# Fitting a minibinder to the helices and loop of a histidine kinase

The site on this target, a HAMP domain-containing sensor histidine kinase from Bacteroides sp., poses a mixed chemical problem. Aromatic and aliphatic side chains lie beside charged ones, and a long loop exposes backbone groups. A binder has to cover the nonpolar surface while leaving the polar groups access to partners or to water.

Target sequence: VHRGLDIIRTQGERLMEFTESFRHLSYLPPPDKRLFSLSGLLENLYELLQGDMQVRAISFSIRSAPSSIFLLGDENQFSQVLLNLLKNAMQALEGRAQGSIRVSLQQTTDRILIEIANNGPAILPEMQEKIFVPFFTTKTEGSGIGLSLCRQILRLHKGHLFVKESSSEQTVFCIELPLEEYGSEERANVP

Starting binder, 88 residues: MSGYSPPVRAALELVRVGFVLMPGESESEIRLLIKNTDEILDAAAAGRPLPNAGESQQKIHDLYAAMSPEERADVRREFRRMAEEALR

Co-folded model of the target and the binder:
Amino acid sequence: VHRGLDIIRTQGERLMEFTESFRHLSYLPPPDKRLFSLSGLLENLYELLQGDMQVRAISFSIRSAPSSIFLLGDENQFSQVLLNLLKNAMQALEGRAQGSIRVSLQQTTDRILIEIANNGPAILPEMQEKIFVPFFTTKTEGSGIGLSLCRQILRLHKGHLFVKESSSEQTVFCIELPLEEYGSEERANVP
Amino acid sequence: MSGYSPPVRAALELVRVGFVLMPGESESEIRLLIKNTDEILDAAAAGRPLPNAGESQQKIHDLYAAMSPEERADVRREFRRMAEEALR
């Protein structure tokens, strides 16, 4: 019996169910917030994407300070956000000989910062806000609403998503989340 | 919406997703969503392709292009209602 594979399959099934259901939403579902390892989630997503990254010759790294960061949030919704941002970064690197994606996790006294940087072409300044509006015409990607969905998921977690920097050297998407306090009862009920 | 034909309902559900994703956004961003949606419908009505369209945009376009004039009017009327509501 392969119990470890069952866990991976179950997370994939949840992500698929969430993705499929948003096509009929009259609103985004409220997040089911639980404590989860942000670092662990990113490692799982890298495992999912590493084959595609290898085929495209994309180097990938994660830096975290502190080395282990936990987040109070809906892990499935965050999986969707991070997966979309990583896929956007990979698409920006299409055809590039020495593409790189660097993920930085930082926790301060009152915030969690997640930065996803790629060394692909810069996003024109006039486009940097438009890419978050649904149905913006650009290169074909998935449903055409991925960045707007990411932004709204983050709003439901009291965070936001923005382009921190875009230049000939790199483009950096930043997620900023408040570091929420949680009670002893919430910690005791963490799965 | 239950009174509309199946293709009208399908197109309107996709259009509604755009508005579902905008709560709390600025008026300028809502107006850009409305403009983006108008461009999809205008291209479909004119028989023009959508360059660089995502899956949802392409589906709205293809549904609308295949509609009767009456069905297209239903889509435009309900879209206008959604847009007016979003701008209040």

All structures and outcomes here come from computation, and none is measured. Each trial alters the parent sequence, meaning the best design so far, and is compared with it. Changes always refer to binder residues.

## The binder along the target's long loop

Trial 1 makes E25D+A53I, both in binder loops. E25 forms a salt bridge with target R155, and A53 makes a backbone hydrogen bond to target T140. Put simply, the pair is predicted to make the binder stick less tightly. No reliable bound structure emerges. The shorter aspartate may fall short of the arginine, or isoleucine may crowd the loop, but the trial cannot separate these possibilities.

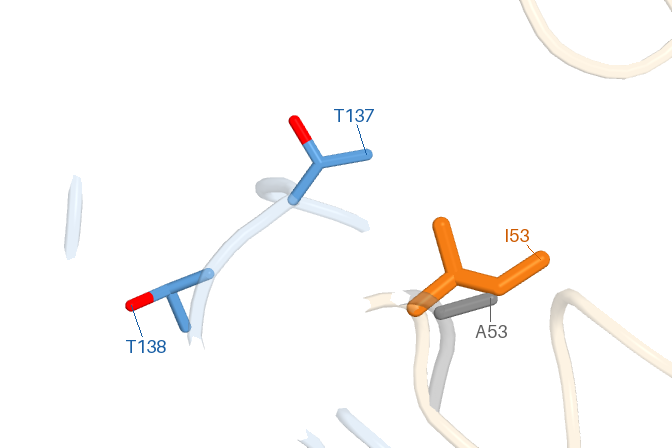
A53I near target T137 and T138, with the variant overlaid on the earlier pose, the old side chain in gray, the new one in orange and target residues in blue. Throughout, dashed lines are the polar contacts of just the one model drawn; the discussion ignores those that don't recur across predictions.

Trial 2 makes L33I+I60N. L33, in helix 2, rests on target P134 and F135, and I60, in helix 3, also lies against F135. The variant's computed affinity comes out far behind that of the parent sequence, and its placement on the target is uncertain. Both changes plausibly disturb the enclosure around F135, one by moving a branch toward the backbone and the other by introducing a polar amide.

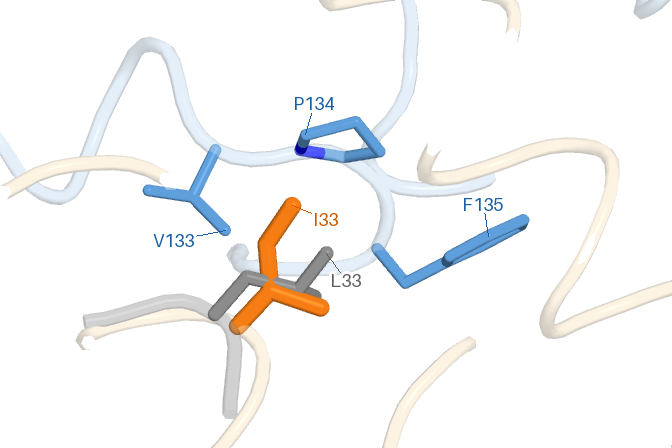
L33I with target V133, P134 and F135.

Trial 3, L33V+E55Y, alters the same leucine along with E55 in helix 3, which touches target S143. Relative to the parent sequence, the pair greatly weakens the predicted association, leaving no dependable pose. Valine may be too short to cover target P134 and F135, although the bulky tyrosine could also be responsible.

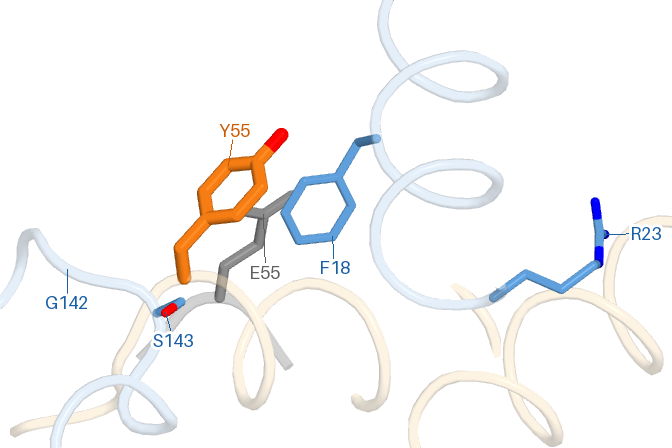
E55Y with target F18, R23, G142 and S143.

Trial 4 makes G24L+I60D. G24 is a loop residue without a steady target contact, while I60 packs against target F135. With these changes, the binder is expected to hold the target much less firmly, and no trustworthy complex is obtained. A carboxylate beside a phenyl ring is probably costly to bury, and losing glycine may also strain the binder's loop.

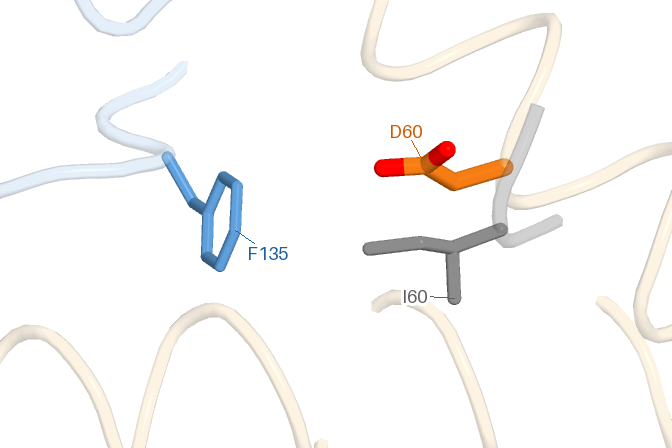
I60D near target F135, with the variant overlaid on the earlier pose.

## The face toward the target's N-terminal helix

Trial 5 makes P23E+K59M. P23, in a loop, only grazes target Q152 and R155, and K59, in helix 3, has no consistent partner. The prediction classes this mutant as affinity-enhancing, and it becomes the parent sequence. M59 now packs against target L15 and F18, and binder L63 also reaches L15, while E23 remains peripheral. Methionine's flexible, uncharged side chain suits this nonpolar patch and is the likelier source of the gain, though it is not tested alone.

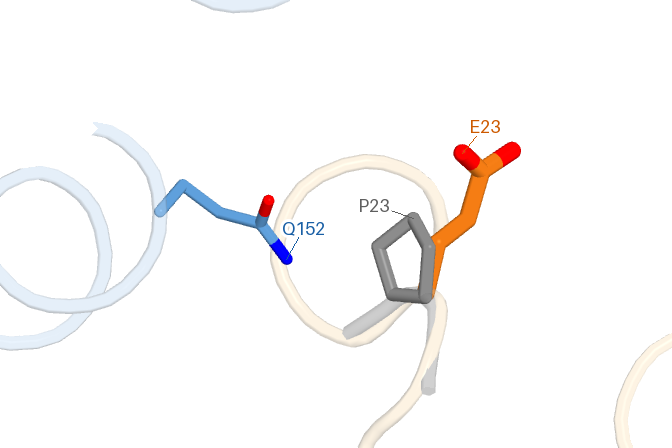
P23E near target Q152, with the old binder overlaid on the new pose.

Trial 6 makes E13M+L32M. E13, in helix 1, forms a salt bridge with target R23, and L32, in helix 2, contacts target K130 and V133. In short, the modelled binder sticks more tightly, and both changes carry forward. M13 lies against target T19 and F22, M32 adds target E129 to its neighbours, and binder V17 gains target L25. The added packing seems to outweigh an exposed ion pair, but neither methionine can take the credit alone.

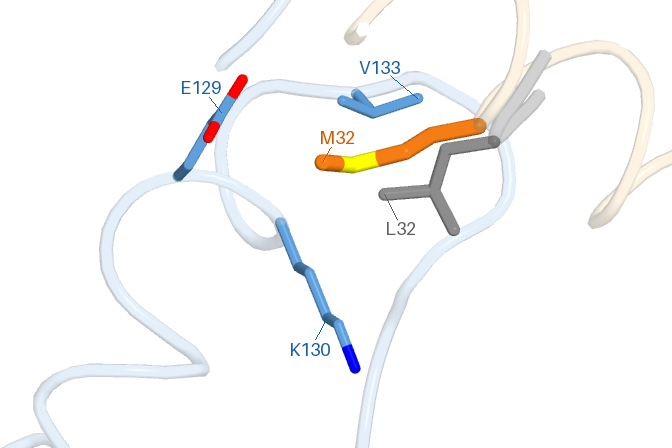
L32M with target E129, K130 and V133.

Trial 7 makes V17A+E55Q. V17, in helix 1, packs against target F22 and L25, while E55 now touches target F18 and shares a backbone hydrogen bond with target G142. Set against the parent sequence, the variant comes out behind in predicted affinity. Q55 keeps those interactions, but A17 has no lasting contact. Binder M13 also loses target F22, and binder G24 its backbone hydrogen bond to target R155, although binder A10 picks up target L15. The pattern suggests that alanine is too small to fill valine's place.

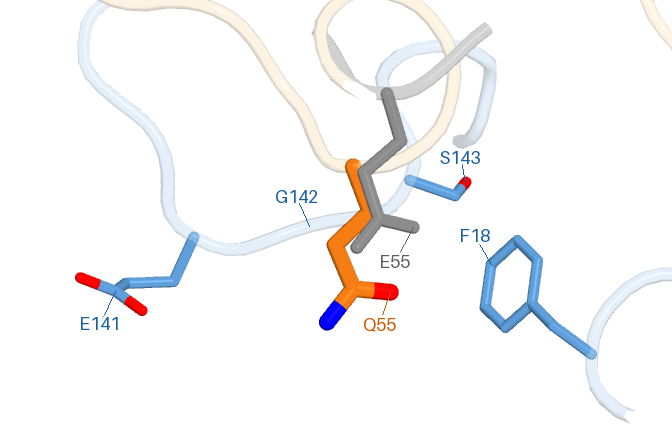
E55Q with target F18, E141, G142 and S143.

## The charged rim and the nonpolar centre

Trial 8 makes E25R+E29M. In the parent sequence, both glutamates form salt bridges with target R151. E29, in helix 2, also touches target V133 and sits close to the like-charged target E129. The pair leaves the computed association essentially unaltered and is not kept. R25 packs against R151 despite their shared charge, M29 only brushes the target, and binder M13 and V17 lose target F22. Relief of the repulsion with E129 may offset these losses, or the salt bridges may be worth little so close to water.

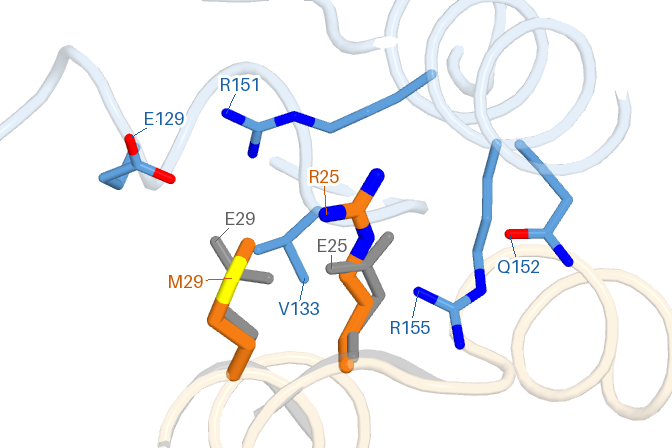
E25R and E29M with target E129, V133, R151, Q152 and R155.

Trial 9 makes L33F+E55P, replacing the leucine on target P134 and F135 and the glutamate against target F18 and G142. With this pair, the binder is predicted to hold the target far less firmly, and it finds no convincing pose. Phenylalanine may overfill the leucine's space, while proline removes a backbone NH and could distort the approach to G142. Every replacement tried for L33 accompanies a large predicted loss, though always with a second change.

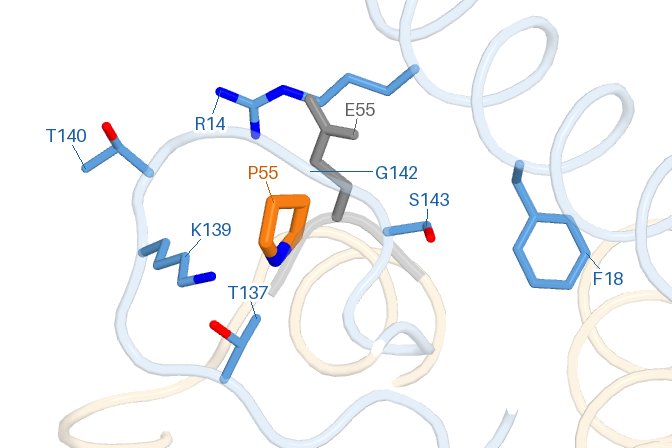
E55P with target R14, F18, T137, K139, T140, G142 and S143.

Trial 10 makes E25Q alone, removing the charge that pairs with target R151. The computed classification is affinity-neutral, so the parent sequence stays. Q25 still packs against R151 without the salt bridge. Binder M13 gains target R23, and binder G24 loses its hydrogen bond to target R155. A negative charge at position 25 therefore appears dispensable, in line with trial 8.

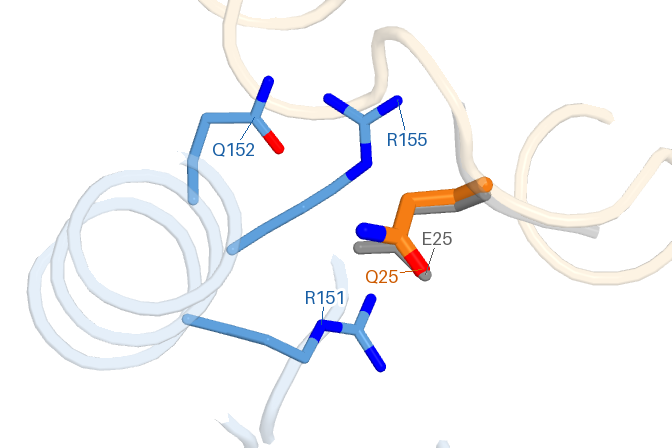
E25Q with target R151, Q152 and R155.

Trial 11 makes L21H+E23S. L21, in helix 1, nestles among target P134, I145, S148 and L149, whereas E23 only skims target Q152 and R155. Put simply, the pair is expected to make the binder stick far less tightly. H21 hydrogen-bonds to S148 and Q152 but loses P134, and S23 remains marginal. Binder M13 and V17 also lose target F22 and L25, respectively. Histidine is the more likely cause, since new hydrogen bonds need not repay the cost of burying a polar ring in a largely aliphatic pocket.

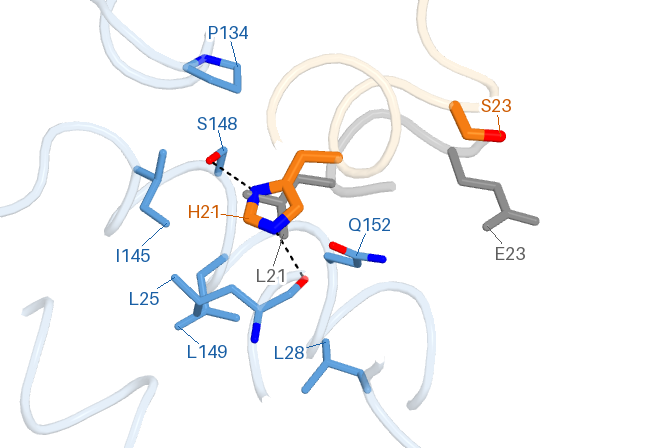
L21H and E23S with target L25, L28, P134, I145, S148, L149 and Q152.

## Helix 2 and the loop before helix 3

Trial 12 makes T37I in helix 2, where threonine scarcely reaches target F135. The variant's predicted affinity comes out ahead, and it becomes the parent sequence. I37 packs against the ring, even as binder M32 loses target K130 and binder G24 its hydrogen bond to target R155. As the only change, T37I accounts for the gain. Isoleucine keeps threonine's branching but trades the hydroxyl for a longer hydrocarbon arm, which probably covers F135 more completely.

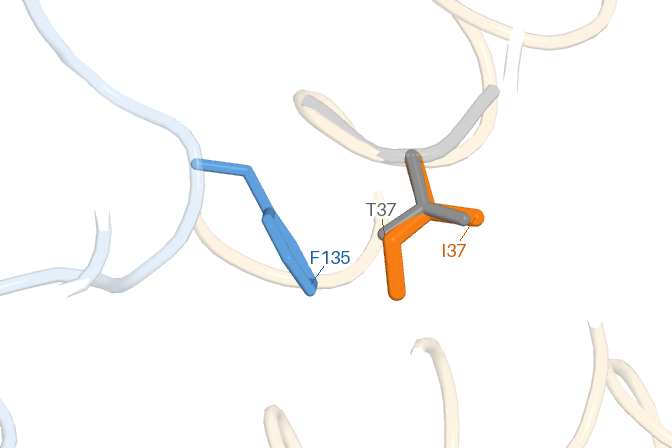
T37I with target F135.

Trial 13 makes P51E+G54A in the loop before helix 3. P51 has no regular target contact, and G54 lightly touches target T137, T140, G142 and S143. Relative to the parent sequence, the modelled association hardly shifts, and the pair is set aside. E51 finds no partner, and A54 only skirts target E141 through G144. Binder I40 loses its packing on target F135, and binder E55 on target G142, without an evident cost. Neither new side chain seems to bury enough surface to matter.

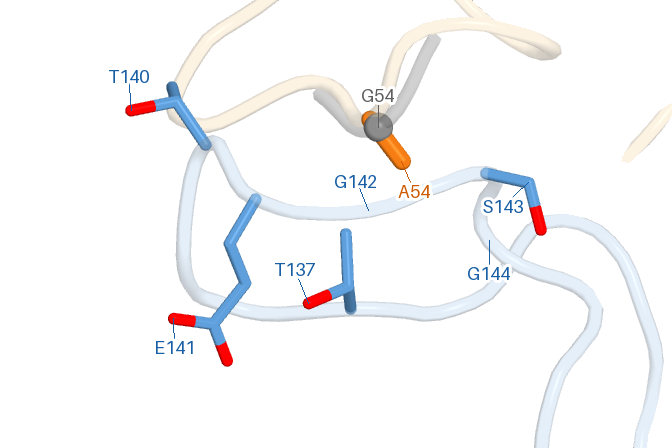
G54A with target T137, T140, E141, G142, S143 and G144.

Trial 14 makes E29I, replacing the glutamate that contacts target E129 and V133 and pairs with target R151. With E29I, the binder is predicted to hold the target less firmly, so the change is dropped. I29 makes only glancing contact with E129 and V133. Binder E25 also loses R151 and binder M32 loses E129, although binder M59 gains target R14. Lost charge pairing is an incomplete explanation, because E25R+E29M is tolerated. Isoleucine's rigid, branched shape may fit this rim less well than a flexible chain.

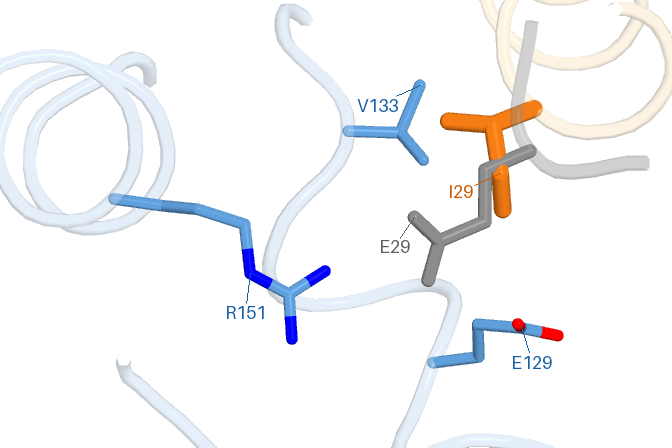
E29I with target E129, V133 and R151.

Trial 15 makes G54A alone, at the glycine that brushes target T137, T140, G142 and S143. This mutant is classed as affinity-neutral in the prediction and is not retained. A54 stays in loose contact with the target loop, and the backbone hydrogen bond to target R155 passes from binder E23 to G24. As in trial 13, there appears to be room for a methyl group but little for it to gain.

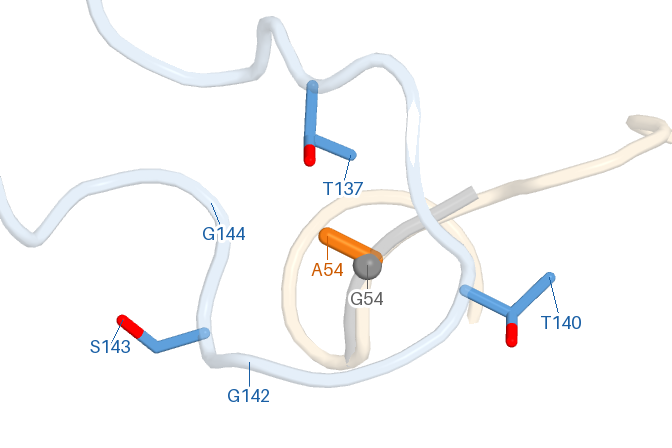
G54A with target T137, T140, G142, S143 and G144.

## What the target wants from a binder

The best design is the one from trial 12, carrying E13M+P23E+L32M+T37I+K59M. Its predicted binding is far stronger than that of the start, and its interface is modelled with confidence.

Final sequence: MSGYSPPVRAALMLVRVGFVLMEGESESEIRMLIKNIDEILDAAAAGRPLPNAGESQQMIHDLYAAMSPEERADVRREFRRMAEEALR

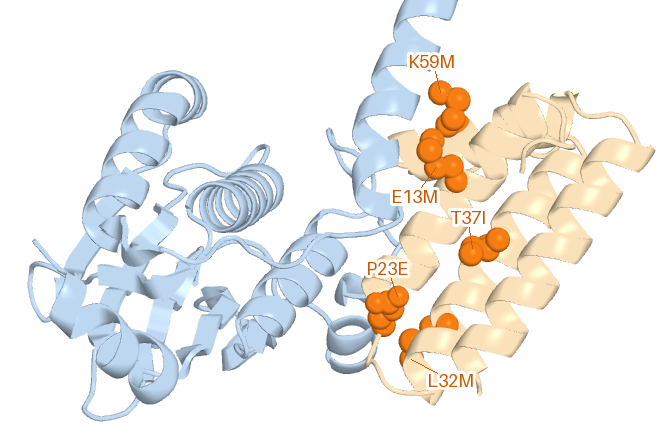
The whole final complex, with the target in pale blue, the binder in pale orange and side chains that differ from the start as orange spheres.

The predictions favor a close aliphatic enclosure around target P134 and F135, supplied by binder L33, I37, I40 and I60. Binder N36, E55, S56 and Q57 add hydrogen bonds to the backbone of the same target loop. They also favor leucine at binder position 21, in the pocket by target I145 and L149. Along the target's N-terminal helix, nonpolar side chains with enough reach are preferred: binder M13 and V17 against target F22, and binder M59 against target L15 and F18.

The rim is more forgiving in these predictions. Binder position 25 needs no negative charge, position 54 accepts glycine or alanine, and methionine at 32 accompanies a gain. Position 29 does better with glutamate than with isoleucine. The changes to avoid are polar residues at binder positions 21 and 60, a shorter side chain at 17, a reshaped one at 33, and proline or tyrosine at 55, with the caveat that each of these is tested only alongside another change.